User: This antibody Fv is designed against archaeal large ribosomal subunit protein uL23. How does it sit on its target?

Target: MKRTIILEKVKATEKVVRQIETENVLVFVVDRSISKPEIKKEVENVFDVEVQKVRTHTSKNKKIAYVKLKPEFVAADVATKLGVI

Starting design: VH: EVQLVQSGAEVKKPGASVKVSCKASGYTYTSRGAHWVRQAPGQGLEWIGGIYISDGSTKYRRKFQGRVTMTADTSTSTVYMELSSLRSEDTAVYYCTRGDLGTPGRGFYYWGQGTLVTVSS VL: DVQVTQSPSSLSASVGDRVTITCRSSQSLLNFLGVNMLSWYLHKPGKAPQLLIYGASNRASGVPDRFSGSGSGTDFTLTISSLQPEDFATYYCLQHYSYPYTFGQGTKVEIK

This is the structural model for those sequences.
């Protein structure tokens, strides 16, 4: 079975869609062991973007990563290519 | 449409330097970095290095470290690769290439037309 | 450094043949987001390389559906289901999981 892990890990709620468009942020569900520097590195590599800031919240056994892209990169364009919006 | 247009062919003597340019034109997908790849006659493709557009930081393949310099001029949408202390084995076609923004794992989607650099005594 | 090795180095085939090219990596190319950082390129003399397959299995825009990619981790395959005259070229895999990025040595597909 082909794993489309990014689609499984990307949150696509109405609030998240608004954040993508207004705050230039992508939101991922990641394993709670993954650090902010690791999230930044892997997101930059996978999407060929540059990350300005990573914020995280831990809830239960999940970590929610809010990944703000540098202004030169448009999170909405990434989300469109992912099929999130 | 996005196009990468490179400077023209160069003929150099051993020991000289060459600087190849690569200009993005048209509507541009902005991606993290620009990369240079070469192919010498009878050889495969070889990654030389890359430059991150936002801060100008670079990564080079070890064999080129000390001889290659990559720079970017964001005002003209142009990146440069300069290779110094040229040797006959540096004779190759040099390509600039860039990824496609946001597509997971896309690799090198956009390619320049290539620049032939000939190093001969 | 991550090494990638292609097999075969060359092959002869006829129009209509099914062609399979493999690429093996010295390390897993699967990142923690589940993306294989492996891509396939077609290269003809006098032309720029052309991206065929990205993320191990996704066809790039405009690439005919006779091209397919499979595999994950360390073992990857490019398949051309029915070879066409324009497909005689050299094919490369590229790992872009970590620097330095490395190409396989190439597989030349020649007309029989």
């Amino acid at each position: 079975m082909k794993r489309t892990i990014i689609l499984e890990k990307v949150k696509a709620t109405e609030k998240v869609v608004r954040q993508i468009e207004t705050e230039n942020v992508l939101v991922f569900v990641v394993d709670r062991s993954i650090s902010k520097p690791e999230i930044k590195k892997e997101v930059e590599n996978v999407f060929d973007v540059e990350v300005q800031k990573v914020r995280t919240h831990t809830s239960k056994n999940k970590k929610i990563a809010y990944v703000k892209l540098k202004p030169e990169f448009v999170a909405a364009d990434v989300a469109t290519k992912l099929g999130v919006i | 449409e996005v196009q990468l247009v490179q400077s023209g062919a160069e003929v150099k003597k051993p020991g000289a330097s060459v600087k190849v340019s690569c200009k993005a034109s048209g509507y541009t997908y902005t991606s993290r970095g620009a990369h240079w790849v070469r192919q010498a006659p009878g050889q495969g493709l070889e990654w030389i290095g890359g430059i991150y557009i936002s801060d100008g930081s670079t990564k080079y393949r070890r064999k080129f470290q000390g001889r290659v310099t990559m720079t970017a001029d964001t005002s003209t949408s142009t990146v440069y690769m300069e290779l110094s202390s040229l040797r006959s084995e540096d004779t190759a076609v040099y390509y600039c290439t860039r990824g496609d923004l946001g597509t997971p794992g896309r690799g090198f989607y956009y390619w320049g037309q290539g620049t032939l650099v000939t190093v001969s005594s | 450094d991550v090494q990638v090795t292609q097999s075969p180095s060359s092959l002869s085939a006829s129009v209509g043949d099914r062609v399979t090219i493999t690429c093996r990596s010295s390390q897993s190319l699967l990142n923690f987001l589940g993306v294989n950082m492996l891509s396939w390129y077609l290269h003809k003399p006098g032309k720029a390389p052309q991206l065929l397959i990205y993320g191990a299995s996704n066809r790039a825009s405009g690439v005919p559906d006779r091209f397919s990619g499979s595999g994950s981790g360390t073992d990857f395959t490019l398949t051309i289901s029915s070879l066409q005259p324009e497909d005689f070229a050299t094919y490369y895999c590229l790992q872009h999981y970590s620097y330095p990025y490395t190409f396989g040595q190439g597989t030349k597909v020649e007309i029989k």

Reply: The structures are computed, as is every verdict on whether a change helps or hurts binding; nothing is measured. Numbering runs sequentially along each chain.

The Fv centres on the target helix spanning Glu42 to Phe47 and the following loop, Asp48 to Glu50. CDR-L1 lies along the helix. In CDR-H3, VH Gly102 and Gly105 form backbone hydrogen bonds with target Phe47 and Val46, VH Pro104 rests against hydrophobic residues, and VH Asp100 pairs with target Lys81. VH Arg32 and Ser54 engage the target loop.

User: What happens on changing VH arginine 106 to asparagine?

Reply: Predicted binding is stronger, and this variant becomes the parent, the design on which further changes are made. Neither residue holds a steady contact with the target here, so the contacts do not explain the gain.

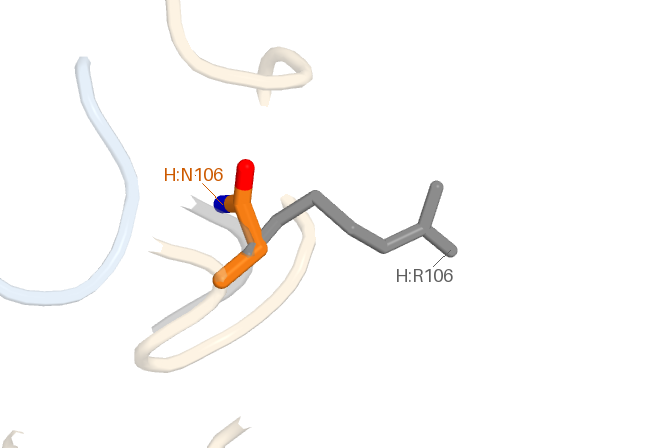
VH arginine 106 to asparagine, with the old side chain gray and the new one orange; target residues, blue in other close-ups, are too distant to draw. Each close-up shows one of several predicted models, with close polar atoms joined by dashes; a bond that most other predictions lack is treated as absent in the text.

User: And VL asparagine 31 to threonine?

Reply: The modelled interface improves, and the change is kept. VL Asn31 lies against target Glu42 and hydrogen bonds to it. Threonine gives up that bond but touches both Glu42 and Val46, whose hydrophobic side chain may suit its methyl group. Neighbouring VL Phe32 also gains contact with target Val30 and Ile39, and VH Arg32 adds a backbone hydrogen bond to target Asp48.

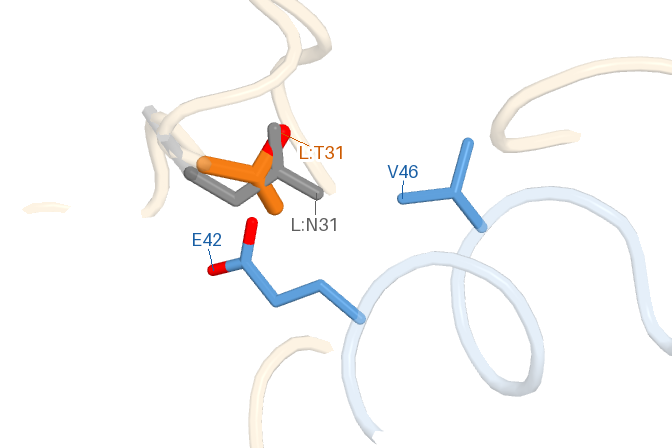
VL asparagine 31 to threonine, beside target Glu42 and Val46.

User: What about VH arginine 32 to leucine?

Reply: This is predicted to diminish binding, so the parent stays. VH Arg32 stretches along target Asp48, Val49 and Glu50, bonds to Asp48 through its backbone and forms a salt bridge with Glu44. Leucine only grazes Asp48. A shorter, uncharged side chain seems poorly matched to this acidic patch.

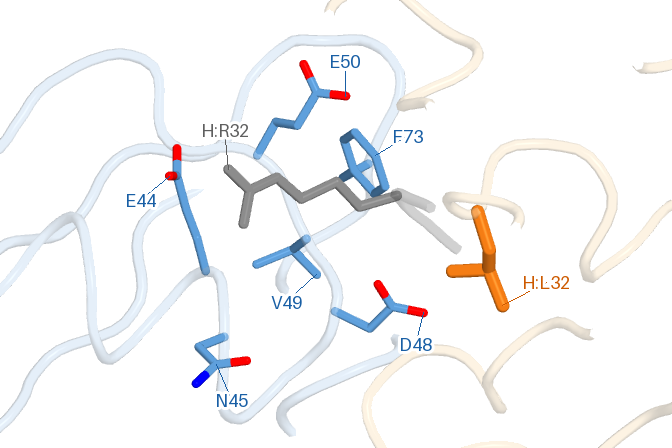
VH arginine 32 to leucine, with target Glu44, Asp48, Val49 and Glu50.

User: Suppose VH serine 54 goes to histidine, and VL methionine 37 to aspartate?

Reply: Predicted binding is far weaker, and neither change is kept. In the parent, VH Ser54 hydrogen bonds to target Glu50, and VL Met37 rests against target Asn45 and Val46. The variant cannot be placed reliably on the target. A charge beside Val46 may be costly, but the two effects cannot be separated.

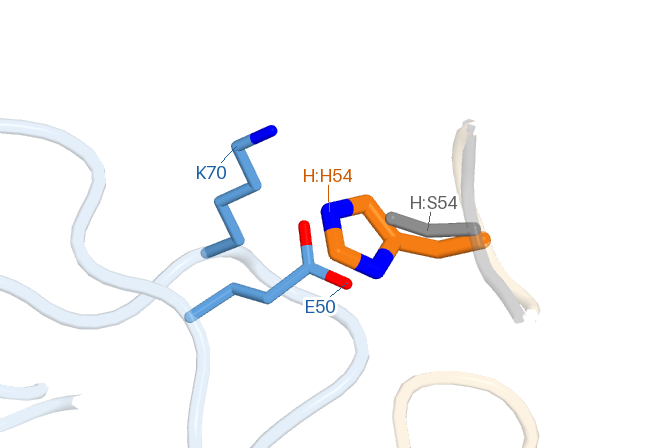
VH serine 54 to histidine, overlaid on the parent's pose near target Glu50 and Lys70.

User: How does VH proline 104 to asparagine fare?

Reply: The modelled interface deteriorates sharply, so proline stays. Its ring sits against target Phe47 and Leu82, whereas the variant has no dependable binding position. A polar side chain probably suits that hydrophobic surface poorly, and CDR-H3 may also miss proline's rigidity.

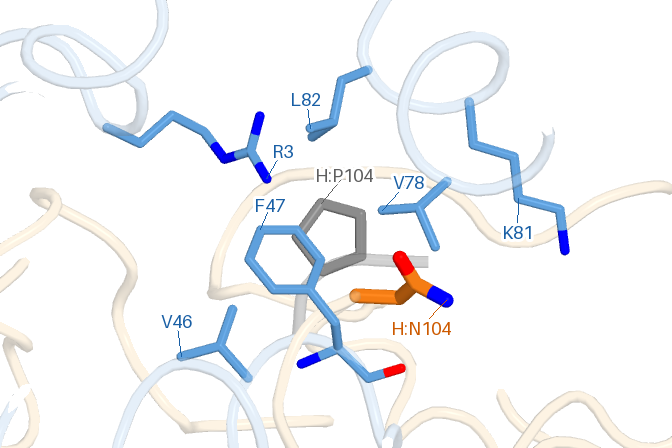
VH proline 104 to asparagine, overlaid on the parent's pose near target Phe47, Val78 and Leu82.

User: What of VH tyrosine 52 to isoleucine with VL phenylalanine 32 to glutamate?

Reply: The pair is predicted to boost binding, and both enter the parent. VL Glu32 keeps phenylalanine's contacts with target Val30 and Ile34 and its backbone bond to Glu42, though it no longer leans on Glu38, Ile39 or Glu42. It adds a salt bridge to target Lys9 and a hydrogen bond to the backbone of target Asp31. Nearby, VL Val35 gains contact with target Ile6, while VL Thr31 loses target Glu42.

VH Ile52 just brushes target Glu50, where tyrosine has no steady contact. The new polar bonds are a plausible explanation, but neither change is tested alone.

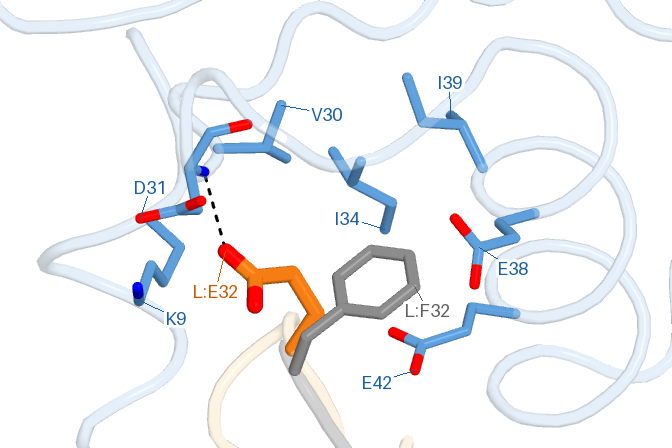
VL phenylalanine 32 to glutamate, among target Lys9, Val30, Asp31, Ile34 and Glu42.

User: What does VH glycine 102 to alanine do?

Reply: Predicted binding is greatly reduced, and the parent keeps glycine. VH Gly102 bonds backbone to backbone with target Phe47; with alanine, no trustworthy arrangement emerges. So close an approach may leave no room for a methyl group, or the loop may need a conformation that favors glycine.

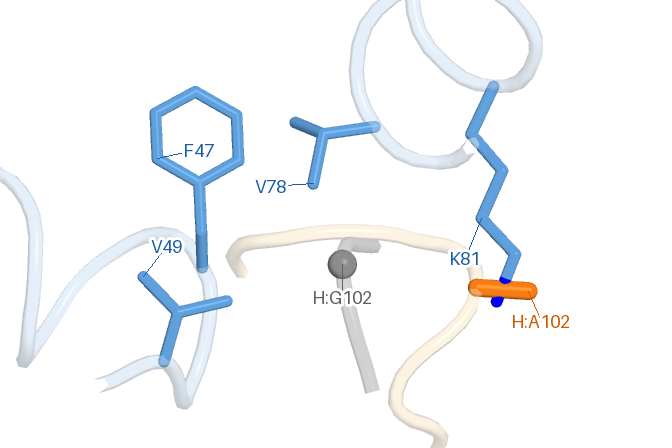
VH glycine 102 to alanine, overlaid on the parent's pose near target Phe47, Val49, Val78 and Lys81.

User: And VH proline 104 to serine?

Reply: This variant is expected to be a much weaker binder and is set aside. The parent's proline touches target Ile6, Phe47 and Leu82, while the variant's placement is uncertain. Serine is small, so its resemblance to the asparagine result points to the loss of the rigid, nonpolar ring more than to crowding.

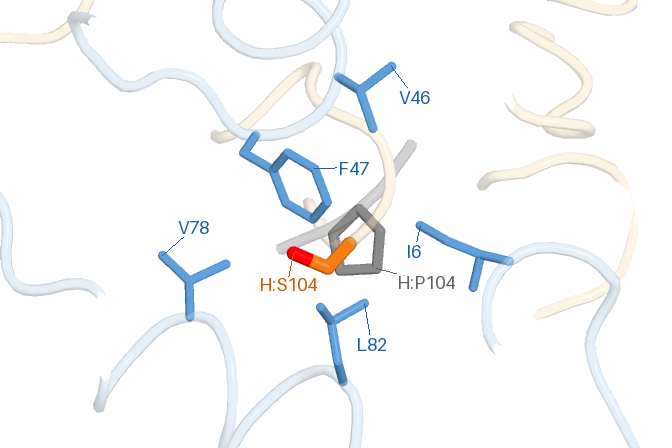
VH proline 104 to serine, overlaid on the parent's pose near target Ile6, Phe47 and Leu82.

User: How about VH threonine 103 to tryptophan?

Reply: Predicted binding is weaker, so threonine stays. It skims target Val46, Phe47 and Lys81, and tryptophan, for all its size, only skims Val46 and Lys81. Elsewhere, VL Thr31 loses target Val46 and VL Glu32 loses target Lys9 and Val30. Those losses may outweigh new contacts of VH Arg32 with the target's Glu44 backbone and of VL Glu32 with target Glu42.

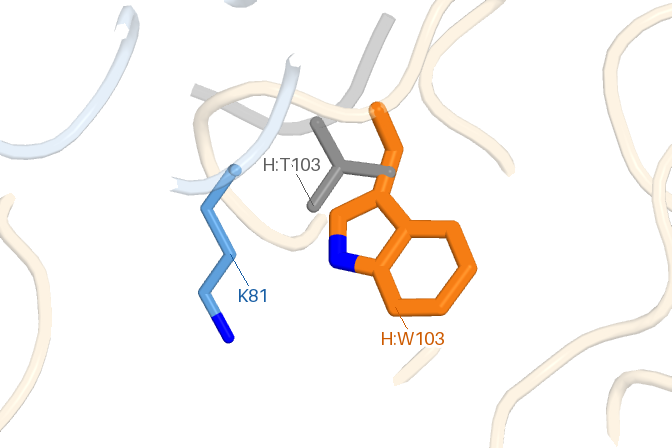
VH threonine 103 to tryptophan, beside target Lys81.

User: And VH threonine 103 to serine?

Reply: This too is predicted to diminish binding and is dropped. Serine makes the same light contacts as threonine, but VL Glu32 loses its salt bridge to target Lys9. Since both a larger and a smaller residue fall short, threonine may help shape the loop, though the local contacts do not settle it.

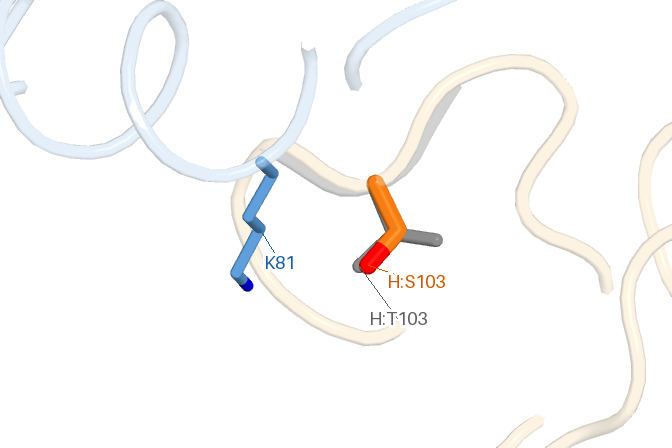
VH threonine 103 to serine, beside target Lys81.

User: What about VH arginine 32 to serine together with VH asparagine 106 to isoleucine?

Reply: The modelled interface deteriorates severely, and the parent stands. There, VH Arg32 pairs with target Glu44 and lines the acidic loop, while VH Asn106 now lightly touches target Val46 and Asp48. The variant has no reliable placement. Losing arginine probably contributes, given the leucine result, but isoleucine's share is unknown.

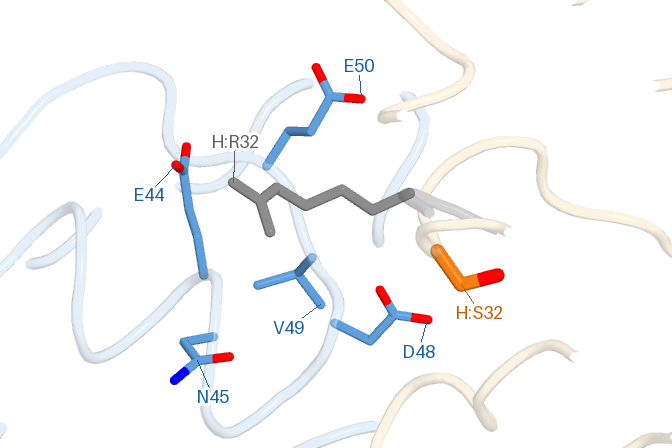
VH arginine 32 to serine, overlaid on the parent's pose near target Glu44, Asp48, Val49 and Glu50.

User: What follows from VH aspartate 100 to glutamate?

Reply: Predicted binding is reduced, so aspartate remains. Both form a salt bridge with target Lys81, but in the variant VL Glu32 loses target Lys9 and Val30 and settles against Glu42. Accommodating the longer side chain may nudge the rest of the interface.

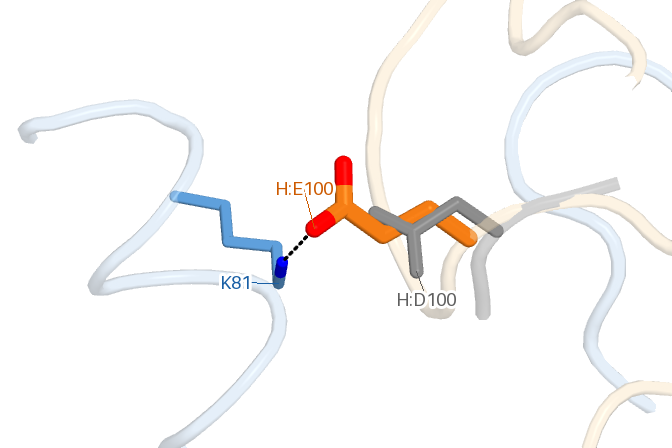
VH aspartate 100 to glutamate, beside target Lys81.

User: And VH serine 54 to methionine?

Reply: The variant is expected to be a weaker binder and is not kept. Methionine reaches target Glu72 but gives up serine's hydrogen bond to target Glu50. A small hydroxyl group appears to suit this acidic edge better than a long nonpolar chain.

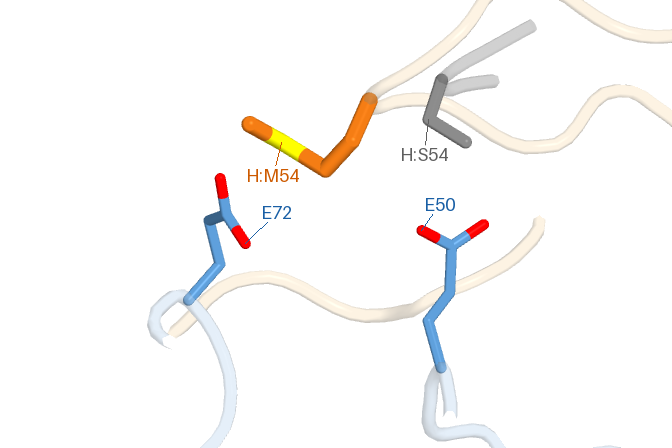
VH serine 54 to methionine, with target Glu50 and Glu72.

User: How does VH serine 54 to tyrosine fare with VL methionine 37 to arginine?

Reply: Predicted binding is much weaker, and both are discarded. The parent's contacts at stake are VH Ser54 with target Glu50 and VL Met37 with target Asn45 and Val46. The variant's position is too uncertain to show what replaces them. Added bulk, added charge or both could be responsible.

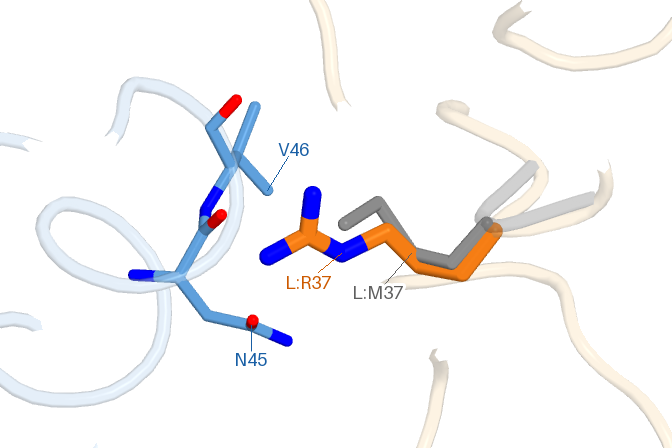
VL methionine 37 to arginine, overlaid on the parent's pose near target Asn45 and Val46.

User: What about VL glutamate 32 to threonine plus VL tyrosine 101 to glycine?

Reply: Together they are predicted to diminish binding greatly, so the parent stays. VL Thr32 hydrogen bonds to target Glu42 but lacks glutamate's contacts with Lys9, Val30, Asp31 and Ile34. VL Gly101 loses tyrosine's hydrogen bond to target Asn45. The Fv also shifts, parting VH Leu101 from target Phe73, VL Leu33 from target Phe28 and VL Val35 from target Ile6. Either change could drive this.

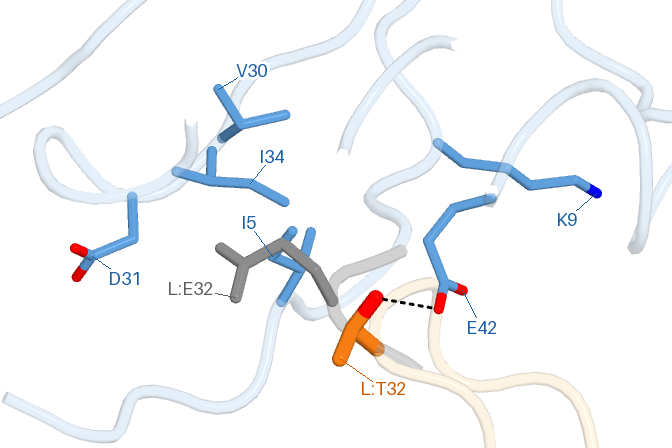
VL glutamate 32 to threonine, among target Lys9, Val30, Asp31, Ile34 and Glu42.

User: And VH isoleucine 53 to proline with VH leucine 101 to proline?

Reply: Predicted binding is improved, and this becomes the parent. VH position 53 has no steady target contact either way. VH Pro101 keeps the backbone hydrogen bond to target Lys81 but gives up leucine's contact with target Phe73. VH Tyr29 now lies against target Phe73 and Val74 and hydrogen bonds to Asp77.

The prolines may set the loops so that this tyrosine can engage, though neither can be credited alone. VL Glu32 loses its salt bridge to target Lys9, so that bridge appears dispensable here.

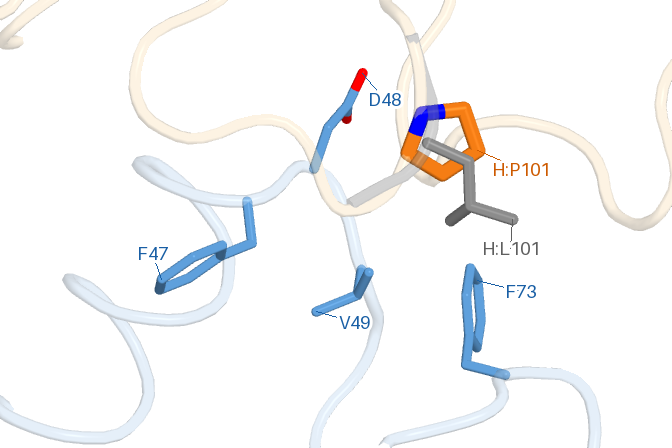
VH leucine 101 to proline, with target Phe47, Asp48, Val49 and Phe73.

User: What does VL methionine 37 to arginine do alone?

Reply: The modelled interface deteriorates drastically, and methionine is retained. It nestles against target Asn45 and Val46, whereas the arginine variant cannot be positioned with confidence. This change is thus enough for a large loss without any change to VH Ser54. Along with the aspartate-containing variant, it suggests that this site tolerates neither charge well.

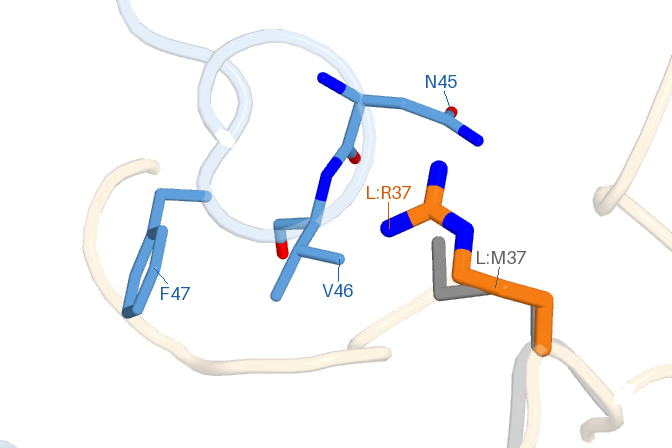
VL methionine 37 to arginine, overlaid on the parent's pose near target Asn45, Val46 and Phe47.

User: Which design comes out best, and what does this target want from a binder?

Reply: The best is the current parent: VH: EVQLVQSGAEVKKPGASVKVSCKASGYTYTSRGAHWVRQAPGQGLEWIGGIIPSDGSTKYRRKFQGRVTMTADTSTSTVYMELSSLRSEDTAVYYCTRGDPGTPGNGFYYWGQGTLVTVSS VL: DVQVTQSPSSLSASVGDRVTITCRSSQSLLTELGVNMLSWYLHKPGKAPQLLIYGASNRASGVPDRFSGSGSGTDFTLTISSLQPEDFATYYCLQHYSYPYTFGQGTKVEIK

It carries VH Ile52, Pro53, Pro101 and Asn106, with VL Thr31 and Glu32. Its predicted binding is far stronger than the starting design's, and its interface is modelled with confidence.

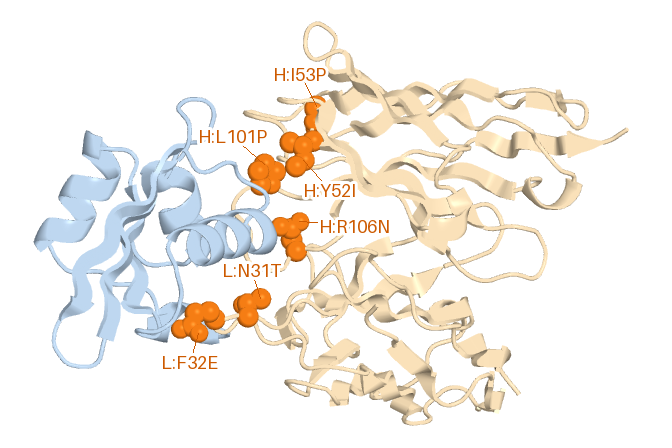
The whole final complex, with the target pale blue, the binder pale orange and side chains that differ from the start as orange spheres.

The predictions favor a CDR-H3 that fits closely to the backbone of target Val46 and Phe47, with glycine at VH 102, threonine at VH 103 and the ring of VH Pro104 against target Phe47 and Leu82. Around it they favor matched polar partners: VH Arg32 for target Glu44 and the acidic loop, VH Ser54 for target Glu50, and the short VH Asp100 for target Lys81. Aromatic VH Tyr29 covers target Phe73 and Val74.

Along the target helix, they favor uncharged VL Thr31, Leu33, Val35 and Met37 around target Val46. VL Glu32 and Tyr101 supply hydrogen bonds, though they are tested only in paired changes, and Glu32 sits near the like charge of target Asp31.

The predictions argue against a charge at VL 37, a side chain at VH 102, polar replacements for VH Pro104, bulk at VH 54 and removal of VH Arg32. Even conservative changes at VH 100 and 103 reduce predicted binding.